Researcher: The target is a globin from Luteibacter, possibly just one domain of it: MNLSHQINEAFATRQMPELVADTSRPHISDREDAESVSHLSREKLDWSLLQKHADALYAMTPAAFRYYLPRFMVVAMEPSDITPLFVSPILQMLDAGPDESYWSDRFRHFWLGMTVAEYEAVKAWLVFMASSDDFGLDDIVLARCFDTVDLLCRAGDV

The starting design is a 65-residue minibinder: MSRKDEQRVRENVKGLLHRLWDREGIFSDEISAYAWAVAEANPGLPPEELERRVREFVAELEARR

Predicted structure:
């Protein structure tokens, strides 16, 4: 099973929500990016569109984030000379380190309560993104993100 | 500024501003403009130092109220 298939299968039951953009977010450009993405089902998003609207995940609702997340991960795996800026919100959220005391309510709504298969898909994706310098991502950040997902999985076992 | 520097500056600023809002409810156009100005003028600045400078600016703004 290739990684793209694993990611898509892990998130297969997530449905496109009615509300995608979170209008309570203060950054106008983030809301505009989320709104531009909101008119498309996740399978219609390609590298060029995601790079154009690279801040979209910062301004999504939790349900929209979980629905679109697998597509952002899969598209980011495409070979490119340019770093996929559209995954920065994923890494920024997960780069909290393995310390639950720093998890905001928004972080908890986005990331807690996923399935084991969903967490394993995110970890496998992080390993893949770390396997090549071509993505231009920081290995230390990716390692902290991986540890955060491990902690999320254990916290969700309650 | 190099393409790698631009990406790092963007990630550091966006990350900081989102953490300030999400954790503490702190945001204004002034805070955003200050964070961008500092980071763009100092592209090698460690994220921790950017945060420290922005928090000093926030404290100065709050003292003016």
């Amino acid at each position: 099973m290739n990684l793209s298939h694993q990611i898509n299968e892990a998130f297969a039951t997530r449905q496109m929500p009615e509300l995608v953009a979170d209008t309570s977010r203060p950054h106008i450009s983030d809301r505009e990016d989320a709104e531009s993405v909101s008119h498309l089902s996740r399978e219609k998003l390609d590298w060029s569109l995601l790079q154009k609207h690279a801040d979209a995940l910062y301004a999504m609702t939790p349900a929209a984030f979980r629905y679109y997340l697998p597509r952002f991960m899969v598209v980011a795996m495409e070979p490119s000379d340019i770093t996929p800026l559209f995954v920065s919100p994923i890494l920024q959220m997960l780069d909290a380190g393995p310390d639950e005391s720093y998890w905001s309510d928004r972080f908890r709504h986005f990331w807690l309560g996923m399935t084991v298969a969903e967490y394993e898909a995110v970890k496998a994706w992080l390993v893949f993104m770390a396997s090549s310098d071509d993505f231009g991502l920081d290995d230390i950040v990716l390692a902290r993100c991986f540890d955060t997902v491990d902690l999320l999985c254990r916290a969700g076992d309650v | 500024m190099s393409r790698k520097d631009e990406q790092r500056v963007r990630e550091n600023v966006k990350g900081l501003l989102h953490r300030l809002w999400d954790r503490e409810g702190i945001f204004s156009d002034e805070i955003s403009a200050y964070a961008w100005a500092v980071a763009e003028a100092n592209p090698g600045l460690p994220p921790e130092e950017l945060e420290r400078r922005v928090r000093e600016f926030v404290a100065e703004l709050e003292a003016r109220r």

Where does it sit?

Modeller: All structures and binding effects here are predictions, not measurements. The binder's first helix lies across the target's Asp30, Asp55, Tyr58, Leu85 and Ser88. Its far end and the following loop meet a target loop carrying Arg25, Pro26 and His27.

Researcher: What happens when the binder gets Lys14Arg and His18Gln?

Modeller: The mutant is computed to be unfavorable, with no reliable pose. Lys14 forms salt bridges to the target's Asp30 and Asp55, while His18 hydrogen-bonds to its Arg25 and Asp30. Arginine keeps the charge, so shape may matter, but either edit could be responsible.

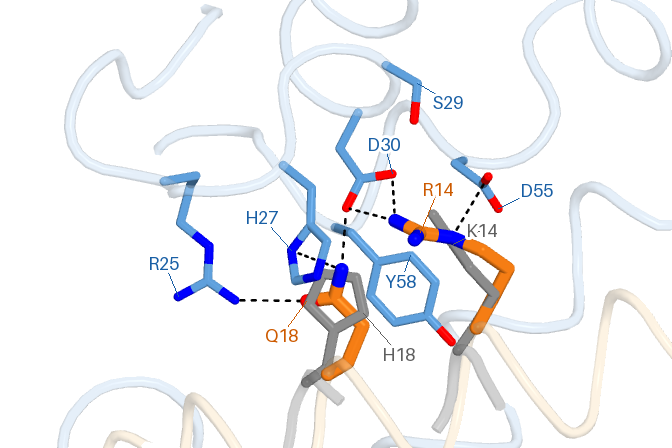
Lys14Arg and His18Gln near the target's Asp30, Asp55 and Tyr58, with old side chains gray, new ones orange and target residues blue. The close-ups each come from a single predicted structure, whose polar contacts are dashed; the text counts only contacts that most of the models share.

Researcher: And Arg10His, Lys14Leu and Arg23Lys?

Modeller: These are expected to hurt, and the placement becomes uncertain. Arg10 and Lys14 both pair with the target's Asp55, and neither leucine nor a mostly neutral histidine supplies their charge. Arg23 only grazes the target.

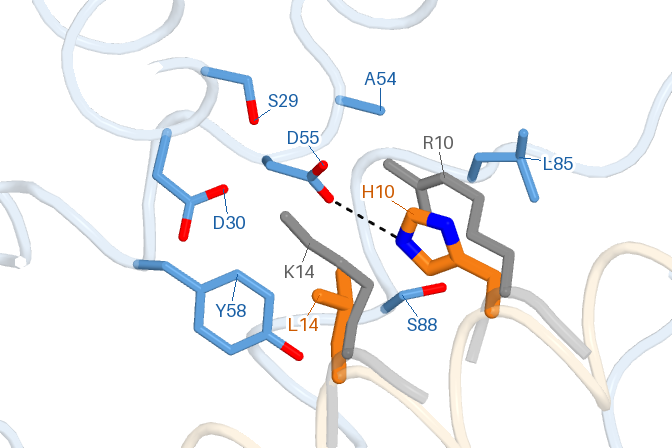
Lys14Leu and Arg10His beside the target's Asp30, Asp55 and Tyr58.

Researcher: What about Arg10Thr with Phe27Tyr?

Modeller: That pair is computed to be unfavorable and has no dependable pose. Threonine cannot reproduce Arg10's salt bridge to the target's Asp55. Tyrosine adds a hydroxyl to the ring resting on the target's Pro26 and His27, with an effect we cannot separate.

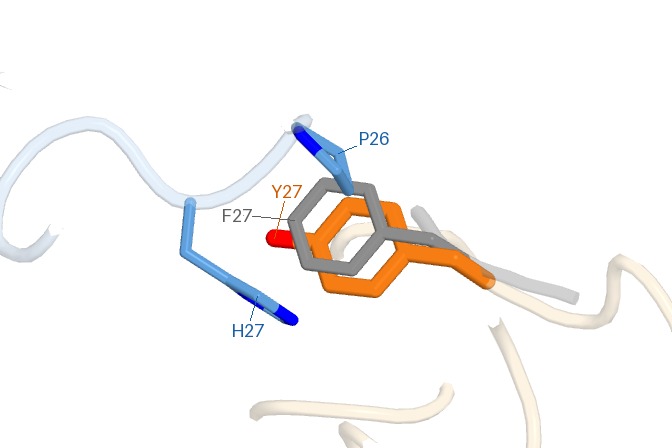
Phe27Tyr with the target's Pro26 and His27.

Researcher: Arg10Leu, Glu11Ala and Arg23Lys?

Modeller: They are expected to hurt, leaving the binder without a clear position. Nonpolar side chains can make neither Arg10's salt bridge nor Glu11's hydrogen bond to the target's Ser88, which may be why.

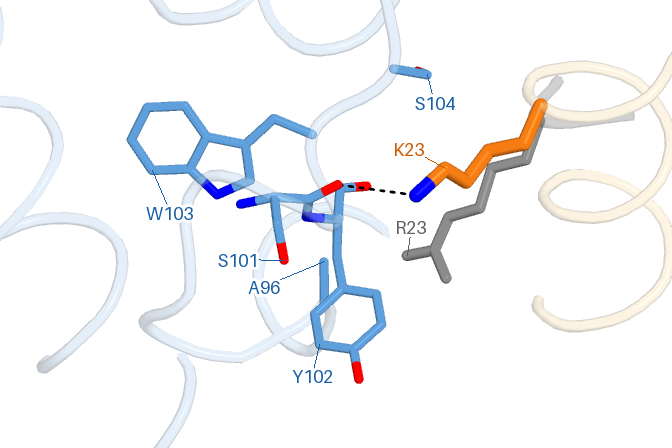
Arg23Lys near the target's Ala96, Tyr102 and Ser104.

Researcher: How do Glu11Asn and Arg23Phe fare?

Modeller: Together they are computed to be favorable, and this mutant becomes the parent sequence. Where Arg23 only brushed the surface, Phe23 packs against the target's Tyr102, Trp103 and Ser104. Asn11 gives up the hydrogen bond to the target's Ser88, and Gln7 loses its bond to the target's Thr83. A ring meeting an aromatic patch is the likelier source of the gain, though it isn't isolated.

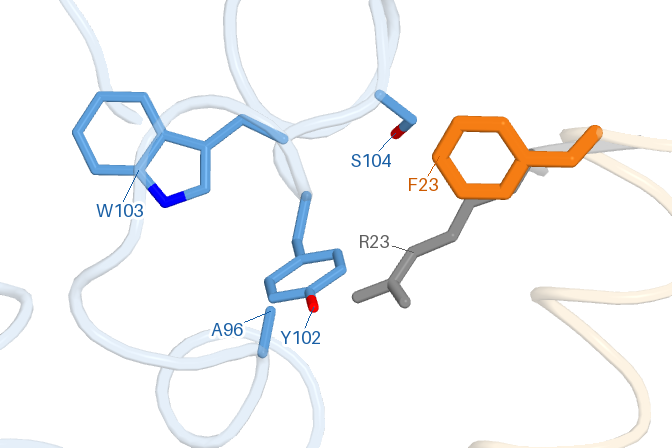
Arg23Phe beside the target's Tyr102, Trp103 and Ser104.

Researcher: From there, Arg3Tyr, His18Trp and Asp22Gln?

Modeller: The combination is expected to hurt, and no firm pose emerges. In the parent sequence, Arg3 hydrogen-bonds to the backbone of the target's Asp134, His18 bonds to its Asp30, and Asp22 pairs with its Arg25. Glutamine lacks the charge for that pairing, and tryptophan may be too bulky.

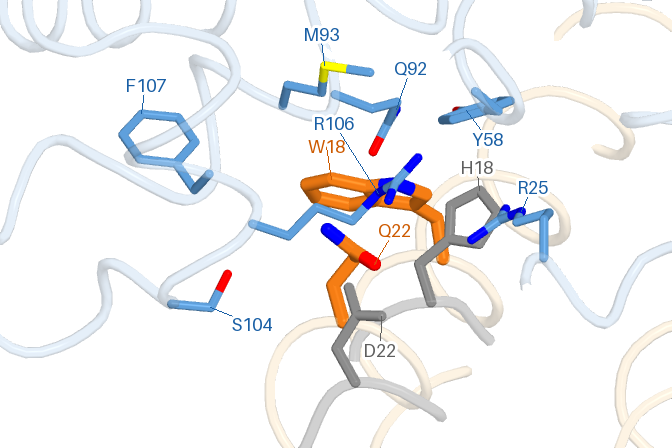
His18Trp and Asp22Gln near the target's Arg25, Tyr58 and Arg106.

Researcher: What do Gln7Asn and His18Ser do?

Modeller: They are computed to be about neutral, so the parent sequence stays. Asn7 still touches the target's Thr83 but drops Gln7's contacts with its Ser88 and Leu137. Ser18 loses histidine's bond to the target's Asp30 and its packing against His27 and Tyr58. The contacts don't explain why this costs so little.

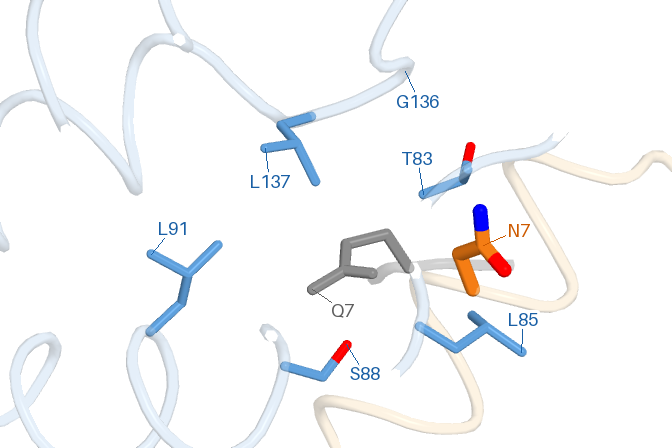
Gln7Asn near the target's Thr83, Leu85 and Ser88.

Researcher: Arg10Gly with Lys14Trp?

Modeller: This is expected to hurt badly, with no trustworthy pose. Both positive charges facing the target's Asp55 disappear. Glycine also tends to weaken a helix, and tryptophan puts a large ring where lysine met two carboxylates.

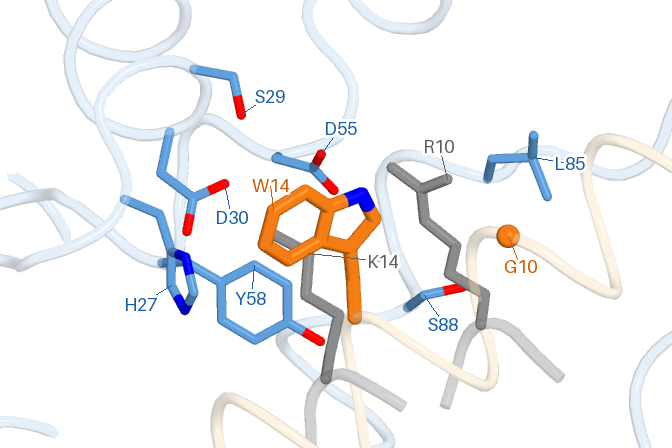
Lys14Trp and Arg10Gly beside the target's Asp30, Asp55 and Tyr58.

Researcher: And Arg3His with Asp22Ser?

Modeller: The pair is computed to be strongly unfavorable, and the docking is unresolved. Histidine has less reach than Arg3 toward the target's Asp134 backbone, and serine cannot form Asp22's salt bridge to the target's Arg25. Either loss could matter.

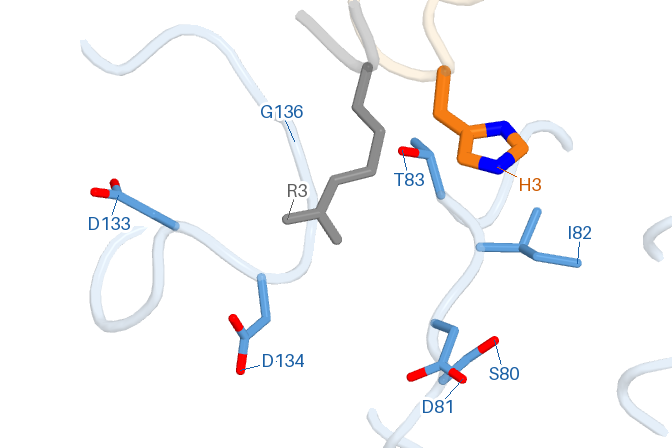
Arg3His near the target's Asp81 and Asp134.

Researcher: What about Arg3Lys, Lys14Gln and Leu17Val?

Modeller: Little change is expected, and they are not kept. Lys3 retains the backbone bond to the target's Asp134 and adds one to its Asp81. Gln14 trades lysine's salt bridges for hydrogen bonds to the target's Asp55 and Tyr58. Val17, like leucine, skims the target's His27, which Trp21 now packs against. A neutral hydrogen-bond donor can apparently serve at position 14, at least in this company.

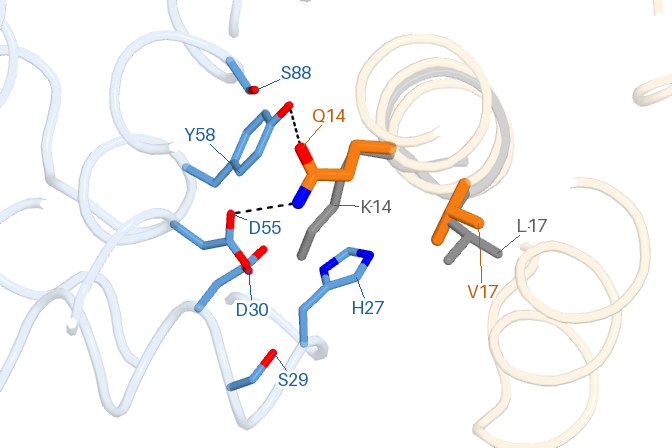
Lys14Gln and Leu17Val near the target's His27, Asp55 and Tyr58.

Researcher: Gln7Asn with His18Asn?

Modeller: This mutant is computed to be strongly favorable and is the new parent sequence. Asn18 keeps histidine's contacts with the target's Asp30 and Tyr58, leaves His27, and adds a hydrogen bond to Arg25. Asn7 shifts onto the target's Leu85, while Asn11, Lys14 and Arg19 gain contacts with the target's Ser88, Asp55 and Gln92, respectively. Only position 18 differs from the neutral Gln7Asn and His18Ser mutant, so asparagine outperforms serine here. Its compact amide both donates and accepts hydrogen bonds, which may let the helix seat better.

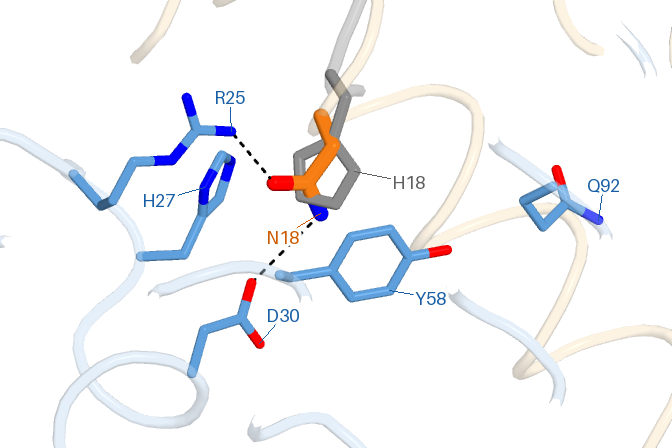
His18Asn among the target's Arg25, Asp30 and Tyr58.

Researcher: Next, Gly15Gln, Asn18Ser and Asp22Asn?

Modeller: They are expected to hurt considerably, and no convincing pose remains. Gly15's backbone hydrogen-bonds to the target's Tyr58, a close approach that a side chain might obstruct. Serine is probably too short to link the target's Arg25 and Asp30, and Asn22 lacks the charge that pairs with Arg25.

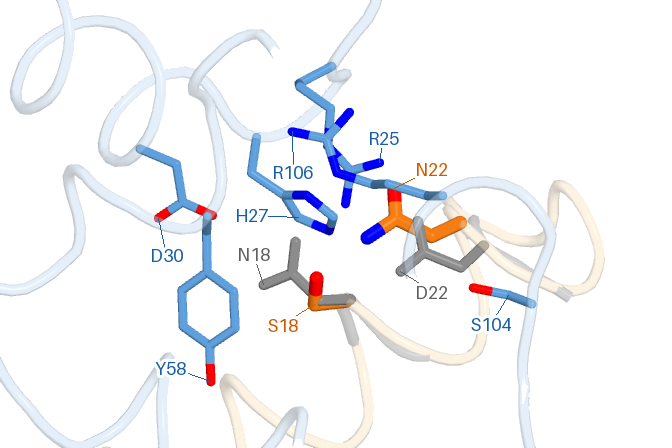
Asn18Ser and Asp22Asn, laid onto the parent sequence's pose, near the target's Arg25, Asp30 and Arg106.

Researcher: Phe27Tyr with Val58Ile?

Modeller: The result is computed to be very unfavorable. Tyr27 packs against the target's Pro26 and His27 as phenylalanine does, and neither residue at binder position 58, in the third helix, steadily touches the target. Elsewhere, Arg3 gains bonds to the target's backbone, while Asn7, Asn11 and Lys14 lose contacts with the target's Leu85, Ser88 and Ser29. That suggests a shifted helix, but the edited residues' contacts don't explain it.

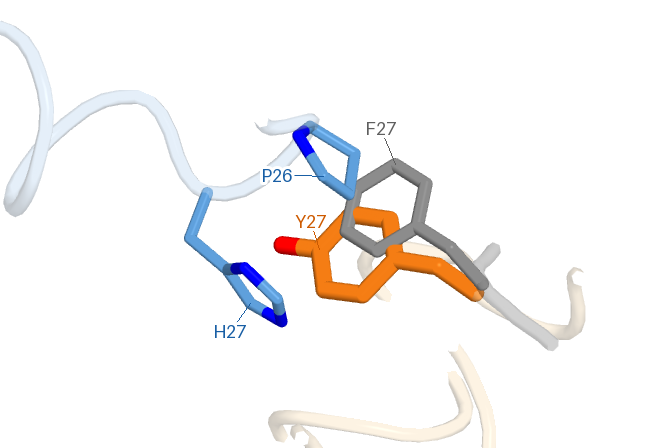
Phe27Tyr beside the target's Pro26 and His27.

Researcher: Lys14Asp, Gly15Glu and Phe23Tyr?

Modeller: The three are expected to hurt greatly, with no credible placement. Asp14 would bring negative charge toward the target's Asp30 and Asp55, so repulsion is plausible. Glu15 might crowd the target's Tyr58, and the effect of a hydroxyl on Phe23's ring can't be distinguished.

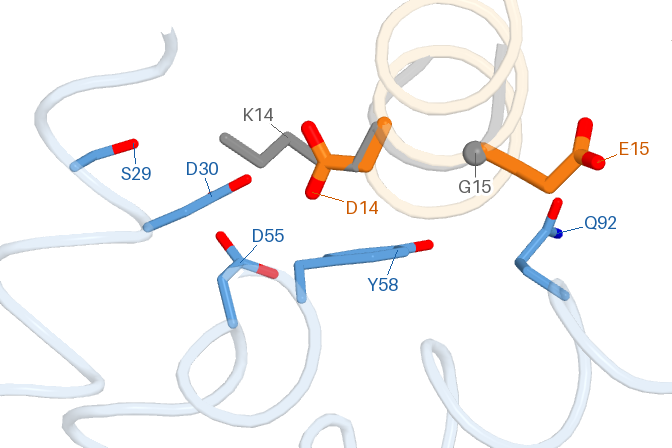
Lys14Asp and Gly15Glu, laid onto the parent sequence's pose, near the target's Asp30, Asp55 and Tyr58.

Researcher: How about Leu17Ile, Asn18Phe and Phe27Met?

Modeller: This mutant is computed to be highly unfavorable and lacks a settled pose. Phenylalanine cannot make Asn18's hydrogen bonds to the target's Arg25 and Asp30, and methionine removes the ring lying on its Pro26 and His27. Leu17 has little contact to lose.

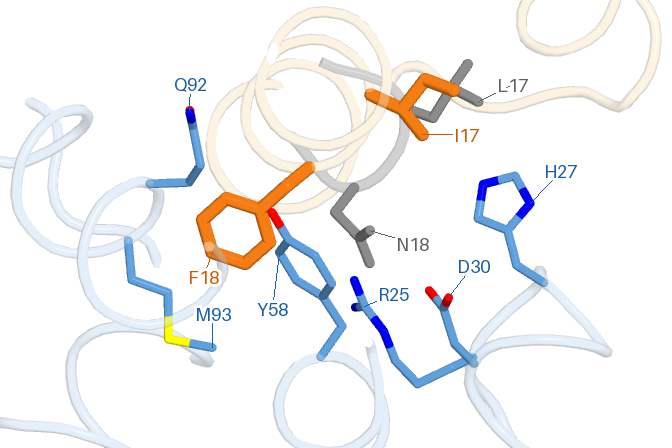
Asn18Phe and Leu17Ile near the target's Arg25, His27 and Asp30.

Researcher: Asn18His with Phe23Leu?

Modeller: These are expected to hurt substantially. Leu23 reaches only the target's Ser104, losing Tyr102 and Trp103. His18 still bonds to the target's Arg25 and Asp30, yet the contacts that Asn11, Lys14 and Arg19 gained alongside Asn18 vanish. So those two bonds alone probably don't explain asparagine's value, and its smaller size may count too.

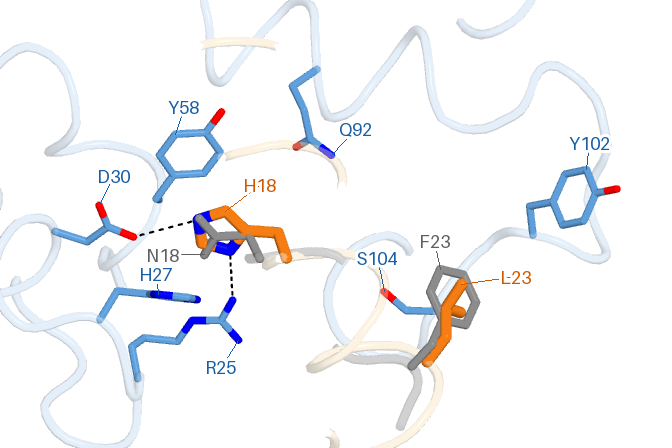
Asn18His and Phe23Leu near the target's Arg25, Asp30, Tyr102 and Ser104.

Researcher: And Phe27Tyr, Ser32Ile and Glu40Gln?

Modeller: They are computed to be favorable and are carried forward. Ser32, in the second helix, makes no steady contact, whereas Ile32 packs against the target's His27. Tyr27 preserves the ring's contacts, position 40 stays off the interface, and Lys14 loses its bond to the target's Ser29. Since Phe27Tyr also appears in unfavorable mutants, the added nonpolar contact from Ile32 is the more plausible cause, although no mutant tests it alone.

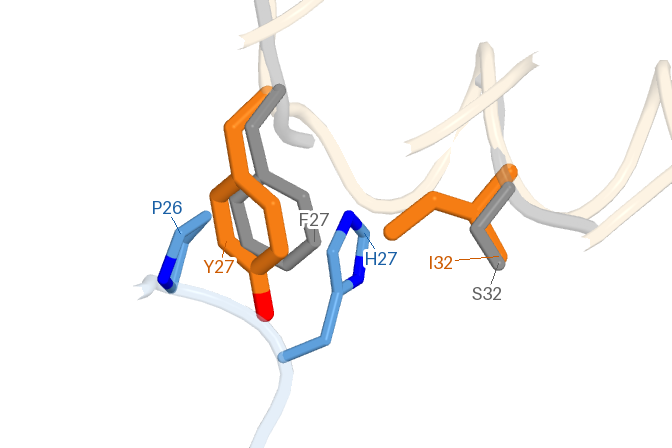
Phe27Tyr and Ser32Ile with the target's Pro26 and His27.

Researcher: Which design is best overall?

Modeller: That last mutant, predicted to be far better than the start, with a confidently modelled interface. It carries Gln7Asn, Glu11Asn, His18Asn, Arg23Phe, Phe27Tyr, Ser32Ile and Glu40Gln: MSRKDENRVRNNVKGLLNRLWDFEGIYSDEIIAYAWAVAQANPGLPPEELERRVREFVAELEARR

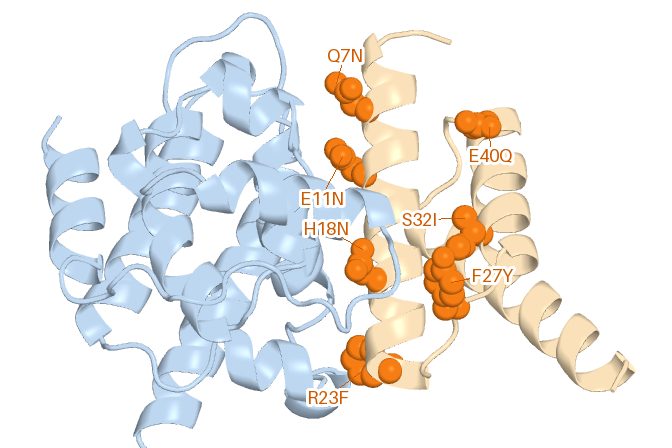
The final complex, with the target pale blue, the binder pale orange and side chains that differ from the start as orange spheres.

Researcher: So what does this target want from a binder?

Modeller: The predictions favor a polar center with packing alongside. Binder Arg10 and Lys14 meet the target's acidic Asp55 and Asp30, though glutamine seems tolerated at 14. Asn18 links the target's Arg25 and Asp30, Asp22 pairs with Arg25, and Gly15 sits close to the target's Tyr58. Around these, they favor Phe23 on the target's Tyr102 and Trp103, and Trp21, an aromatic at 27 and Ile32 on its Pro26 and His27.

They disfavor replacing Arg10, Gly15 or Asp22, placing acidic or hydrophobic side chains at 14, and putting large rings at 18. Each of those edits comes paired with others, so these warnings are inferences from patterns.